Side-chain swaps in a minibinder designed against a Nudix phosphohydrolase

The target is a phosphohydrolase of the MutT/Nudix family, or possibly one domain of it. Its binding site combines aromatic side chains on strands and a helix with several surrounding loops. The binder is a helical miniprotein of 68 residues. All structures and binding effects described here are computed, and none has been measured in a laboratory.

Target sequence: MSVDWKSVEHRIYTMCMIQNEDKVLLIKRPNHFGFPGYLAPGGKVEFPESIVEGAIREVKEETGLTVSNLIYKGLDEYVNPKENVRYMVFNYWTNTFEGELLENPPEGELLWVPIDEALNLPMQDWFKERFNMFFEPGTFEIQRVWDADLNKQVSVKITRM

Starting binder sequence: MLEELKAKLREKFKGSPGAQKMLAKLFKMWDEDDDITDEQLEDVLKMEATMSTSELLFYFYMYGPEPD

Backbone model:
């Protein structure tokens, strides 16, 4: 049976890797609700802003920095077919920023981490798997299909372009 | 507040045996964590009240304990 095109929900998020020389800006999330780990700045895109505007806004809110010259790196999808919804994360990279880091950042401590040491930090598997792709030429597209009843990934497709 | 939150999460995911396994792992971590504050628990209660099951599953995928 086909799913009605209008009944499928698409939730749009961003993630933006900010590089300064050999380091990237990561957020050390506190140990809330399970796993404390490192992530790049990002969040929900608010209607009706554009996706790149959402990425810039989330960076400003979470870090205090104003970023520009964002390079698109790829799309990561978490697809829940039983609930007719997909979560879409648009990924960006930049080395262009102005301003000062927040003293009391709302999402967690902000750290400039050497790129060649970053994968030694606690990170979710999905973030570790895509981390190096931010620093390589080209774009990626990752689609992960989940069975919500089993809470289990049942397929993954990775395309490098 | 913690036992109330656990009960609400168990009810919210009653149709998902896989989510129940993840919740059991999460609740064990919460029970062993001496540093969880009432404010943090209130935040999770608000998330449970305002988010769909799908939104919470995605949130736990992004930030929660690793699946087995």
């Amino acid at each position: 049976m086909s799913v009605d095109w209008k009944s499928v929900e698409h939730r749009i998020y961003t993630m933006c890797m900010i590089q300064n020389e050999d380091k990237v800006l990561l957020i050390k999330r506190p140990n809330h609700f399970g796993f404390p780990g490192y992530l790049a700045p990002g969040g929900k895109v608010e209607f009706p802003e554009s996706i790149v505007e959402g990425a810039i806004r989330e960076v400003k809110e979470e870090t205090g920095l104003t970023v520009s010259n964002l390079i698109y790196k790829g799309l990561d999808e978490y697809v829940n077919p039983k609930e007719n919804v997909r979560y879409m994360v648009f990924n960006y990279w930049t080395n262009t920023f102005e301003g000062e880091l927040l003293e009391n950042p709302p999402e967690g401590e902000l750290l400039w981490v050497p790129i060649d040491e970053a994968l030694n930090l606690p990170m979710q598997d999905w973030f570790k798997e895509r981390f190096n792709m931010f620093f390589e030429p080209g774009t990626f597209e990752i689609q992960r299909v989940w069975d919500a009843d089993l809470n289990k990934q049942v397929s993954v497709k990775i395309t490098r372009m | 507040m913690l036992e109330e939150l656990k009960a609400k999460l168990r009810e919210k995911f009653k149709g998902s045996p896989g989510a129940q396994k993840m919740l059991a792992k999460l609740f064990k971590m919460w029970d062993e964590d001496d540093d969880i504050t009432d404010e943090q628990l209130e935040d999770v209660l608000k998330m449970e009240a305002t988010m769909s099951t799908s939104e919470l599953l995605f949130y736990f995928y992004m930030y929660g304990p690793e699946p087995d």

In the starting design, the binder's fourth helix lays F58 against target Y13, Y78 and Y87, and Y61 against target Y78, W126 and W146. The second and third helices meet the target loop bearing H32, F33 and G34, while binder S16 and G18 reach the target loop around D149. Each mutant is made from the best design so far, initially this one, and every swap is in the binder.

With L26→V, D43→R and Y61→D, predicted binding is far weaker than in the starting design. Originally, L26 in the second helix rests on target F33, and D43 in the third has no persistent contact. Y61, besides its aromatic packing, hydrogen-bonds to target R144 and, through its backbone, to target Q124 and W126. The mutant cannot be placed reliably on the target. Putting a small, charged aspartate among aromatic rings is a likely cause, although the three effects cannot be separated.

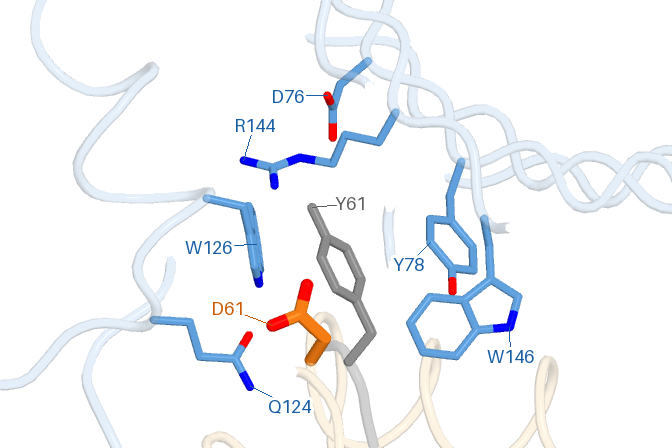
Y61→D beside target Y78, W126, R144 and W146, with the old side chain in gray, the new one in orange and target residues in blue. The close-ups each come from a single predicted structure, whose polar contacts are dashed; a bond that most other predictions lack is treated as absent in the text.

The combination of Q40→L, Y61→W and Y63→F is predicted to underperform the starting design. Leucine cannot make the side-chain hydrogen bond that Q40, in the third helix, offers target H32. Tryptophan enlarges the ring at 61, and phenylalanine removes the hydroxyl from Y63, which lies against target R29 and L39. No dependable binding geometry emerges, so the responsible swap is unknown, but keeping both positions aromatic is not sufficient in this combination.

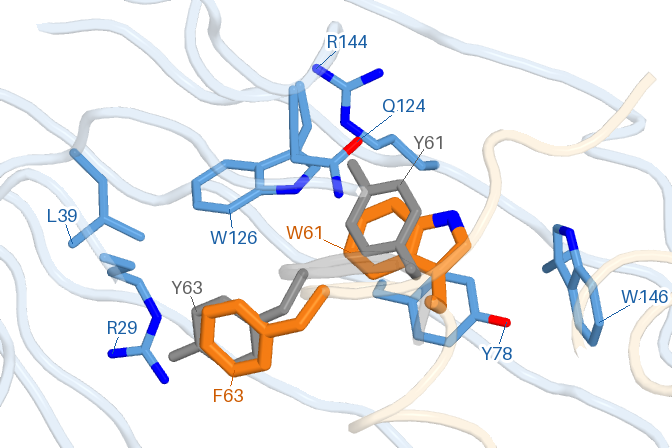
Y61→W and Y63→F with target R29, L39, Y78, W126, R144 and W146.

Modelling indicates that Y61→F alone weakens the interface. The ring still sits against target Y78, W126 and W146 and also contacts R144, but the hydrogen bond to R144 disappears, as do the backbone bonds to target Q124 and W126. Since the swap removes only a hydroxyl, that group probably helps secure the ring in this aromatic patch.

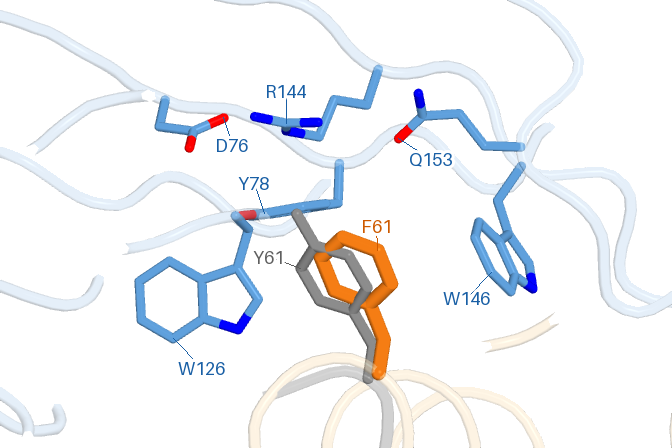
Y61→F among target Y78, W126, R144 and W146.

Together, V44→I, E55→R and P65→A appear to hurt predicted binding severely. In the starting design, V44 in the third helix contacts target F33, and P65 in the tail grazes target G34 and F35. E55, in the fourth helix, forms a salt bridge with target R11. Arginine would turn that attraction into repulsion, a plausible explanation, though the mutant's placement is uncertain and the other swaps may contribute.

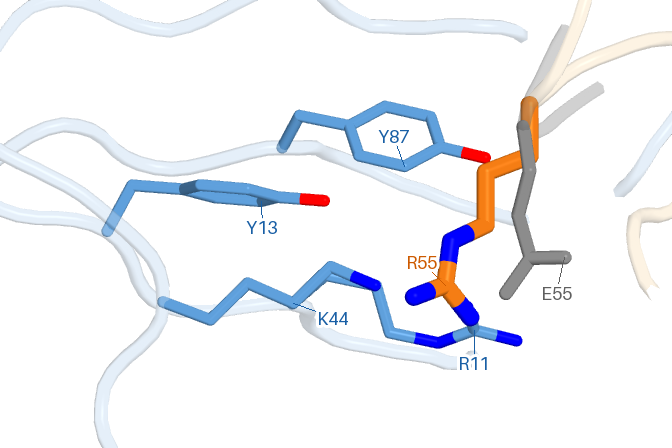
E55→R, laid onto the earlier design's pose, with target R11, Y13, K44 and Y87.

Judged against the starting design, the mutant with S16→R and L57→R has a looser predicted hold. The loop residue S16 normally hydrogen-bonds to the backbone of target A148 and D149, and L57 in the fourth helix leans on the same A148. Two long, charged side chains may be hard to accommodate at this loop, but there is no trustworthy model of their contacts.

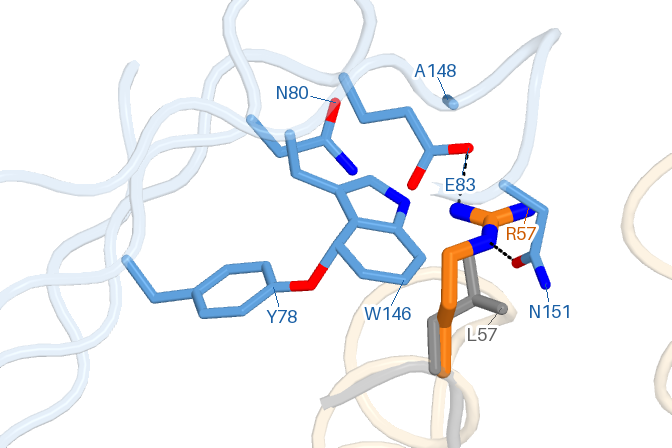
L57→R near target Y78, W146, A148 and N151.

Following L57→I, the target is expected to be bound less well than by the starting design. Where leucine fits against target A148, isoleucine leaves the binder without a well-defined position. The two are equal in size and similarly hydrophobic, so shape is the likely issue: isoleucine branches closer to the backbone and is less favorable in a helix.

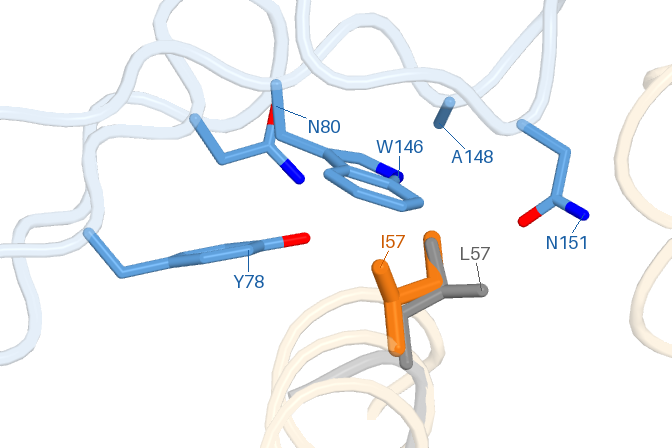
L57→I with target Y78, N80, W146, A148 and N151.

In the mutant carrying E55→R and E66→Q, computed binding is weaker than in the starting design. The first swap again reverses the charge facing target R11, while the second neutralizes a tail residue that contacts target Q124 and D125. The new contacts cannot be established. Both mutants containing R55 fare poorly, consistent with repulsion from target R11, although neither tests it alone.

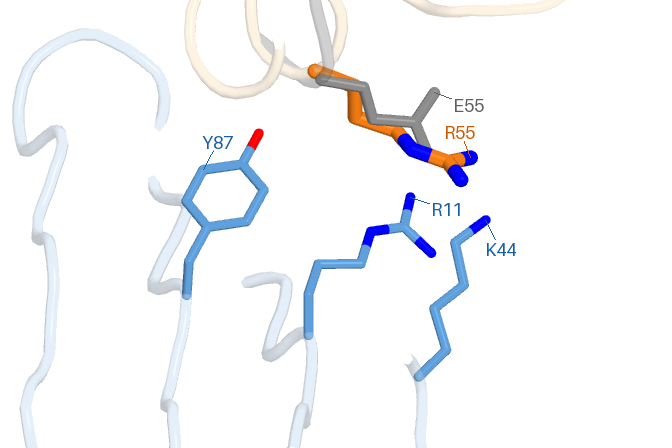
E55→R beside target R11, K44 and Y87.

Pairing M22→A with Y61→F gives a mutant predicted to fall short of the starting design. Alanine gives up the faint contact between M22, in the second helix, and target N151. F61 keeps its aromatic packing and, this time, its backbone bond to target W126, but again lacks the bonds to target R144 and Q124. Elsewhere, binder S16 and S54 lose hydrogen bonds to target A148 and Y87, respectively. The result agrees with a role for the tyrosine hydroxyl.

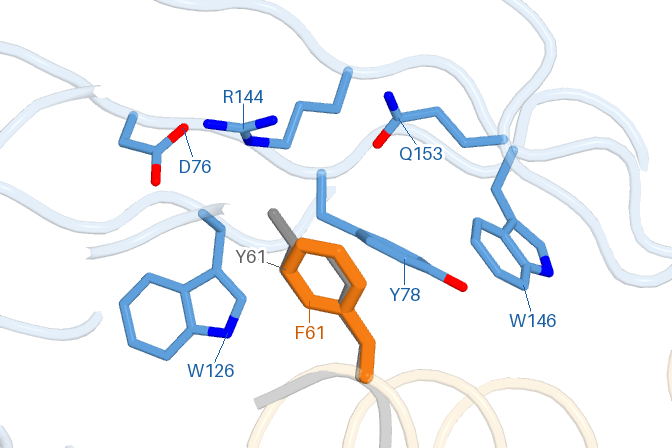
Y61→F with target D76, Y78, W126, R144 and W146.

The model indicates that E66→Q by itself strengthens the interface. Glutamate at this tail position hydrogen-bonds to target Q124 but brings its negative charge close to target D125. Glutamine has nearly the same shape, carries no charge and hydrogen-bonds to both, and binder P67 gains a contact with target W146. Relief of repulsion probably explains the gain, which also points to E55→R as the harmful member of the earlier pair. Q66 is carried forward in the best design so far.

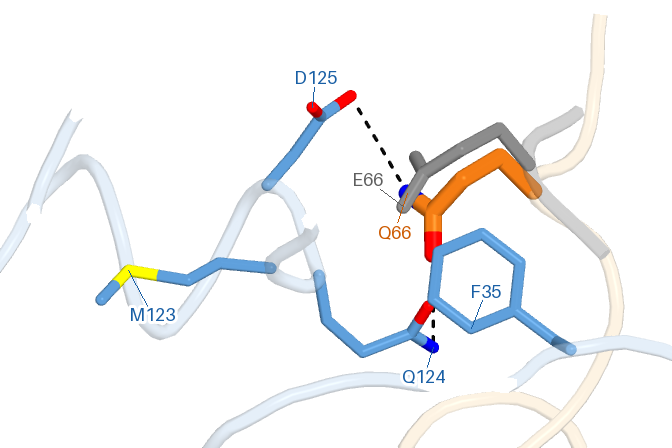
E66→Q near target F35, M123, Q124 and D125.

Combining S16→G with W30→F seems to damage predicted binding greatly. Glycine removes the hydroxyl that bonds to the backbone of target A148 and D149, and makes the binder's loop more flexible. Phenylalanine shrinks W30, a second-helix residue that now only brushes target F33 and G34. With no reliable structure for this complex, the loss cannot be assigned to either swap.

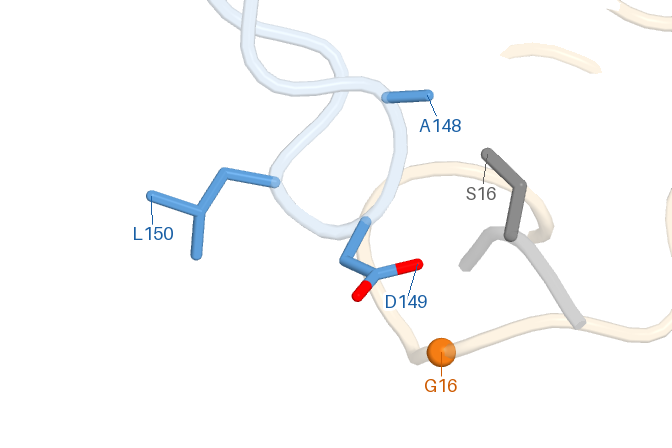
S16→G beside target A148, D149 and L150.

Compared with the best design so far, the mutant with D33→N and S54→D has a firmer predicted hold. Loop position 33 makes only glancing contact with target N31 before and after. In the fourth helix, S54 hydrogen-bonds to target N80 and Y87. Aspartate gives up the N80 bond, keeps those to Y87, contacts target V85 and forms a salt bridge with target R11. Binder P65 and Q66 also settle against target G34 and F35. The salt bridge plausibly outweighs the nearby negative charge of target E83, although D54 is not tested alone. Both swaps are kept.

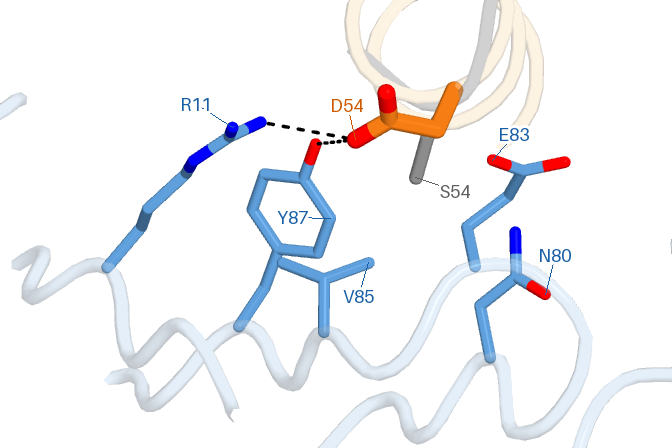
S54→D among target R11, N80, E83, V85 and Y87.

After E55→S and L57→Y, the target is expected to be bound far less well than by the best design so far. Serine cannot reproduce the salt bridge from E55 to target R11, and tyrosine puts a bulky ring where leucine meets target A148. The mutant has no convincing bound arrangement. Crowding at 57 would fit that position's sensitivity to isoleucine, but the lost charge may matter too.

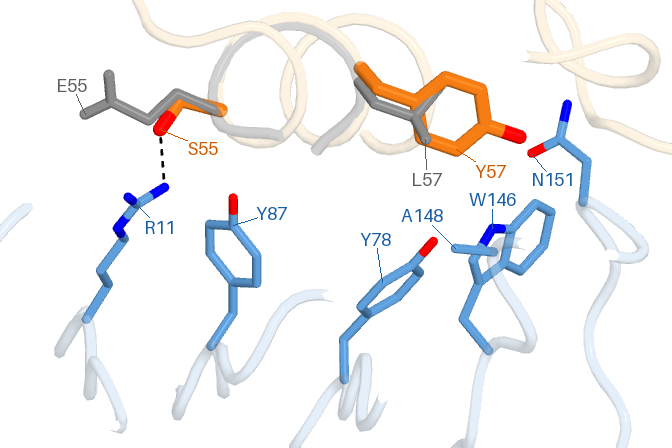
L57→Y and E55→S with target R11, Y87, W146, A148 and N151.

With S16→R, Y59→I and G64→L, modelled binding is much weaker than in the best design so far. Beforehand, S16 bonds to the target's D149 loop, Y59 in the fourth helix rests on target F33, and the backbone of G64 bonds to target Q124. Glycine just past a helix often adopts a conformation that is unfavorable for leucine, and isoleucine removes an aromatic contact. Both explanations are tentative, as the mutant's position is unresolved.

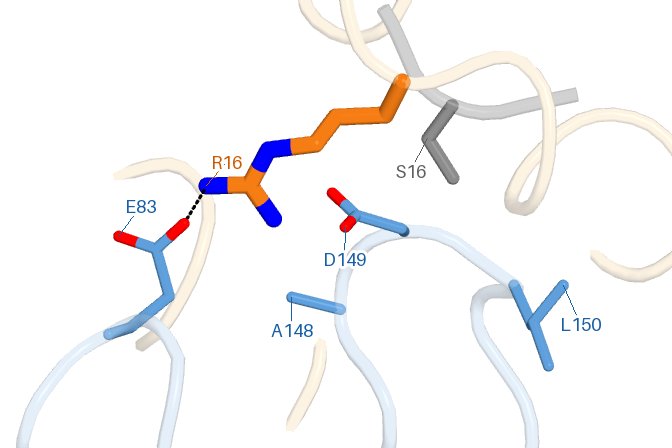
S16→R near target E83, A148, D149 and L150.

The single swap Q40→E is predicted to underperform the best design so far. At this stage Q40 simply lies against target H32, and glutamate adds a hydrogen bond to it, while binder W30 gains packing with target F33. However, W30 loses its bond to the H32 backbone, and binder I36 and P65 lose their packing with target H32 and G34. The local gain apparently comes at the cost of the wider fit along this loop.

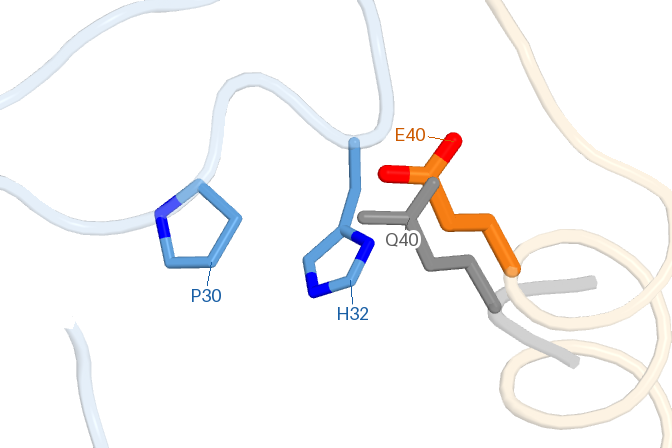
Q40→E beside target P30 and H32.

According to the model, M29→I, E48→A and Y59→F together strengthen the interface. Their own contacts do not explain why. Position 29, in the second helix, still grazes target G34; position 48, in the third, still has no lasting contact; and F59 rests on target F33 as tyrosine does. Elsewhere, binder P17, V44 and T53 gain contacts with target D149, H32 and E83, respectively, while S16 loses its hold on target A148 and D149. This suggests a subtle resettling of the binder. All three swaps are kept.

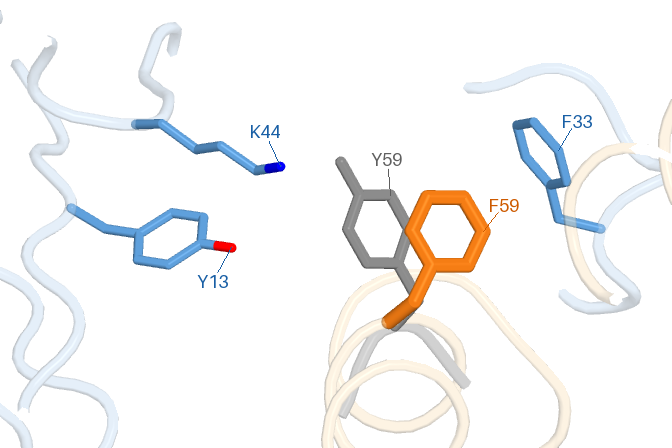
Y59→F with target Y13, F33 and K44.

Introducing M22→E and M47→Q appears to hurt predicted binding relative to the best design so far. E22 turns a faint contact with target N151 into packing and a hydrogen bond, while position 47 in the third helix continues to skim target F33. Binder I29 and Y61 gain packing with target G34 and R144, but Y63 loses its contact with target F33, and Q66 its bond to the backbone of target D125. Those losses, or the cost of making two hydrophobic positions polar, may outweigh the gains.

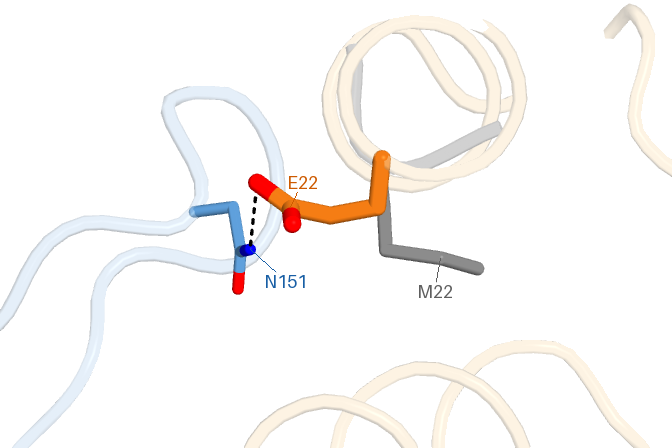
M22→E beside target N151.

The best design overall carries M29→I, D33→N, E48→A, S54→D, Y59→F and E66→Q, and is predicted to bind far better than the starting design.

Final binder sequence: MLEELKAKLREKFKGSPGAQKMLAKLFKIWDENDDITDEQLEDVLKMAATMSTDELLFFFYMYGPQPD

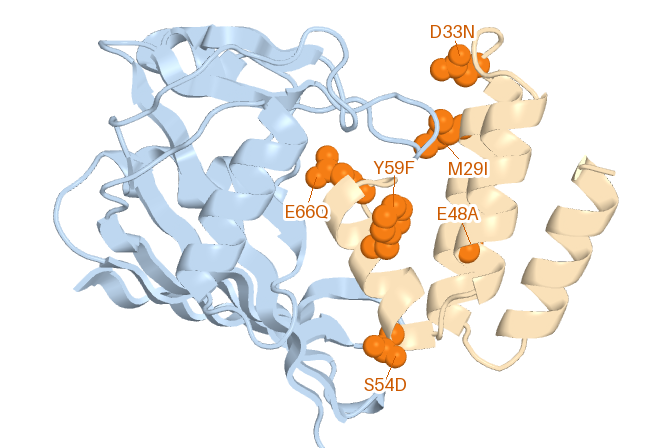
The final complex, with the target in pale blue, the binder in pale orange and the side chains that differ from the start as orange spheres.

The predictions favor a binder whose fourth helix covers the target's aromatic surface with closely fitting side chains. Single swaps support tyrosine at 61, whose ring meets target Y78, W126 and W146 while its hydroxyl reaches R144, and leucine at 57 against target A148. Binder F58, M62 and Y63 extend this packing, though their individual contributions are untested. An aromatic ring at 59 meets target F33 and appears not to need a hydroxyl.

Around this core, the predictions favor neutral glutamine over glutamate both at 66, beside target D125, and at 40, beside target H32. Combined swaps suggest a preference for acidic side chains near target R11, with D54 supplying the final salt bridge. Binder G18 and G64 add backbone bonds to target D149 and Q124. The changes to avoid are positive charge facing target R11, loss of the ring or hydroxyl at 61, and a different shape at 57. An added hydrogen bond, as at 22 or 40, does not ensure better predicted binding when contacts elsewhere are lost.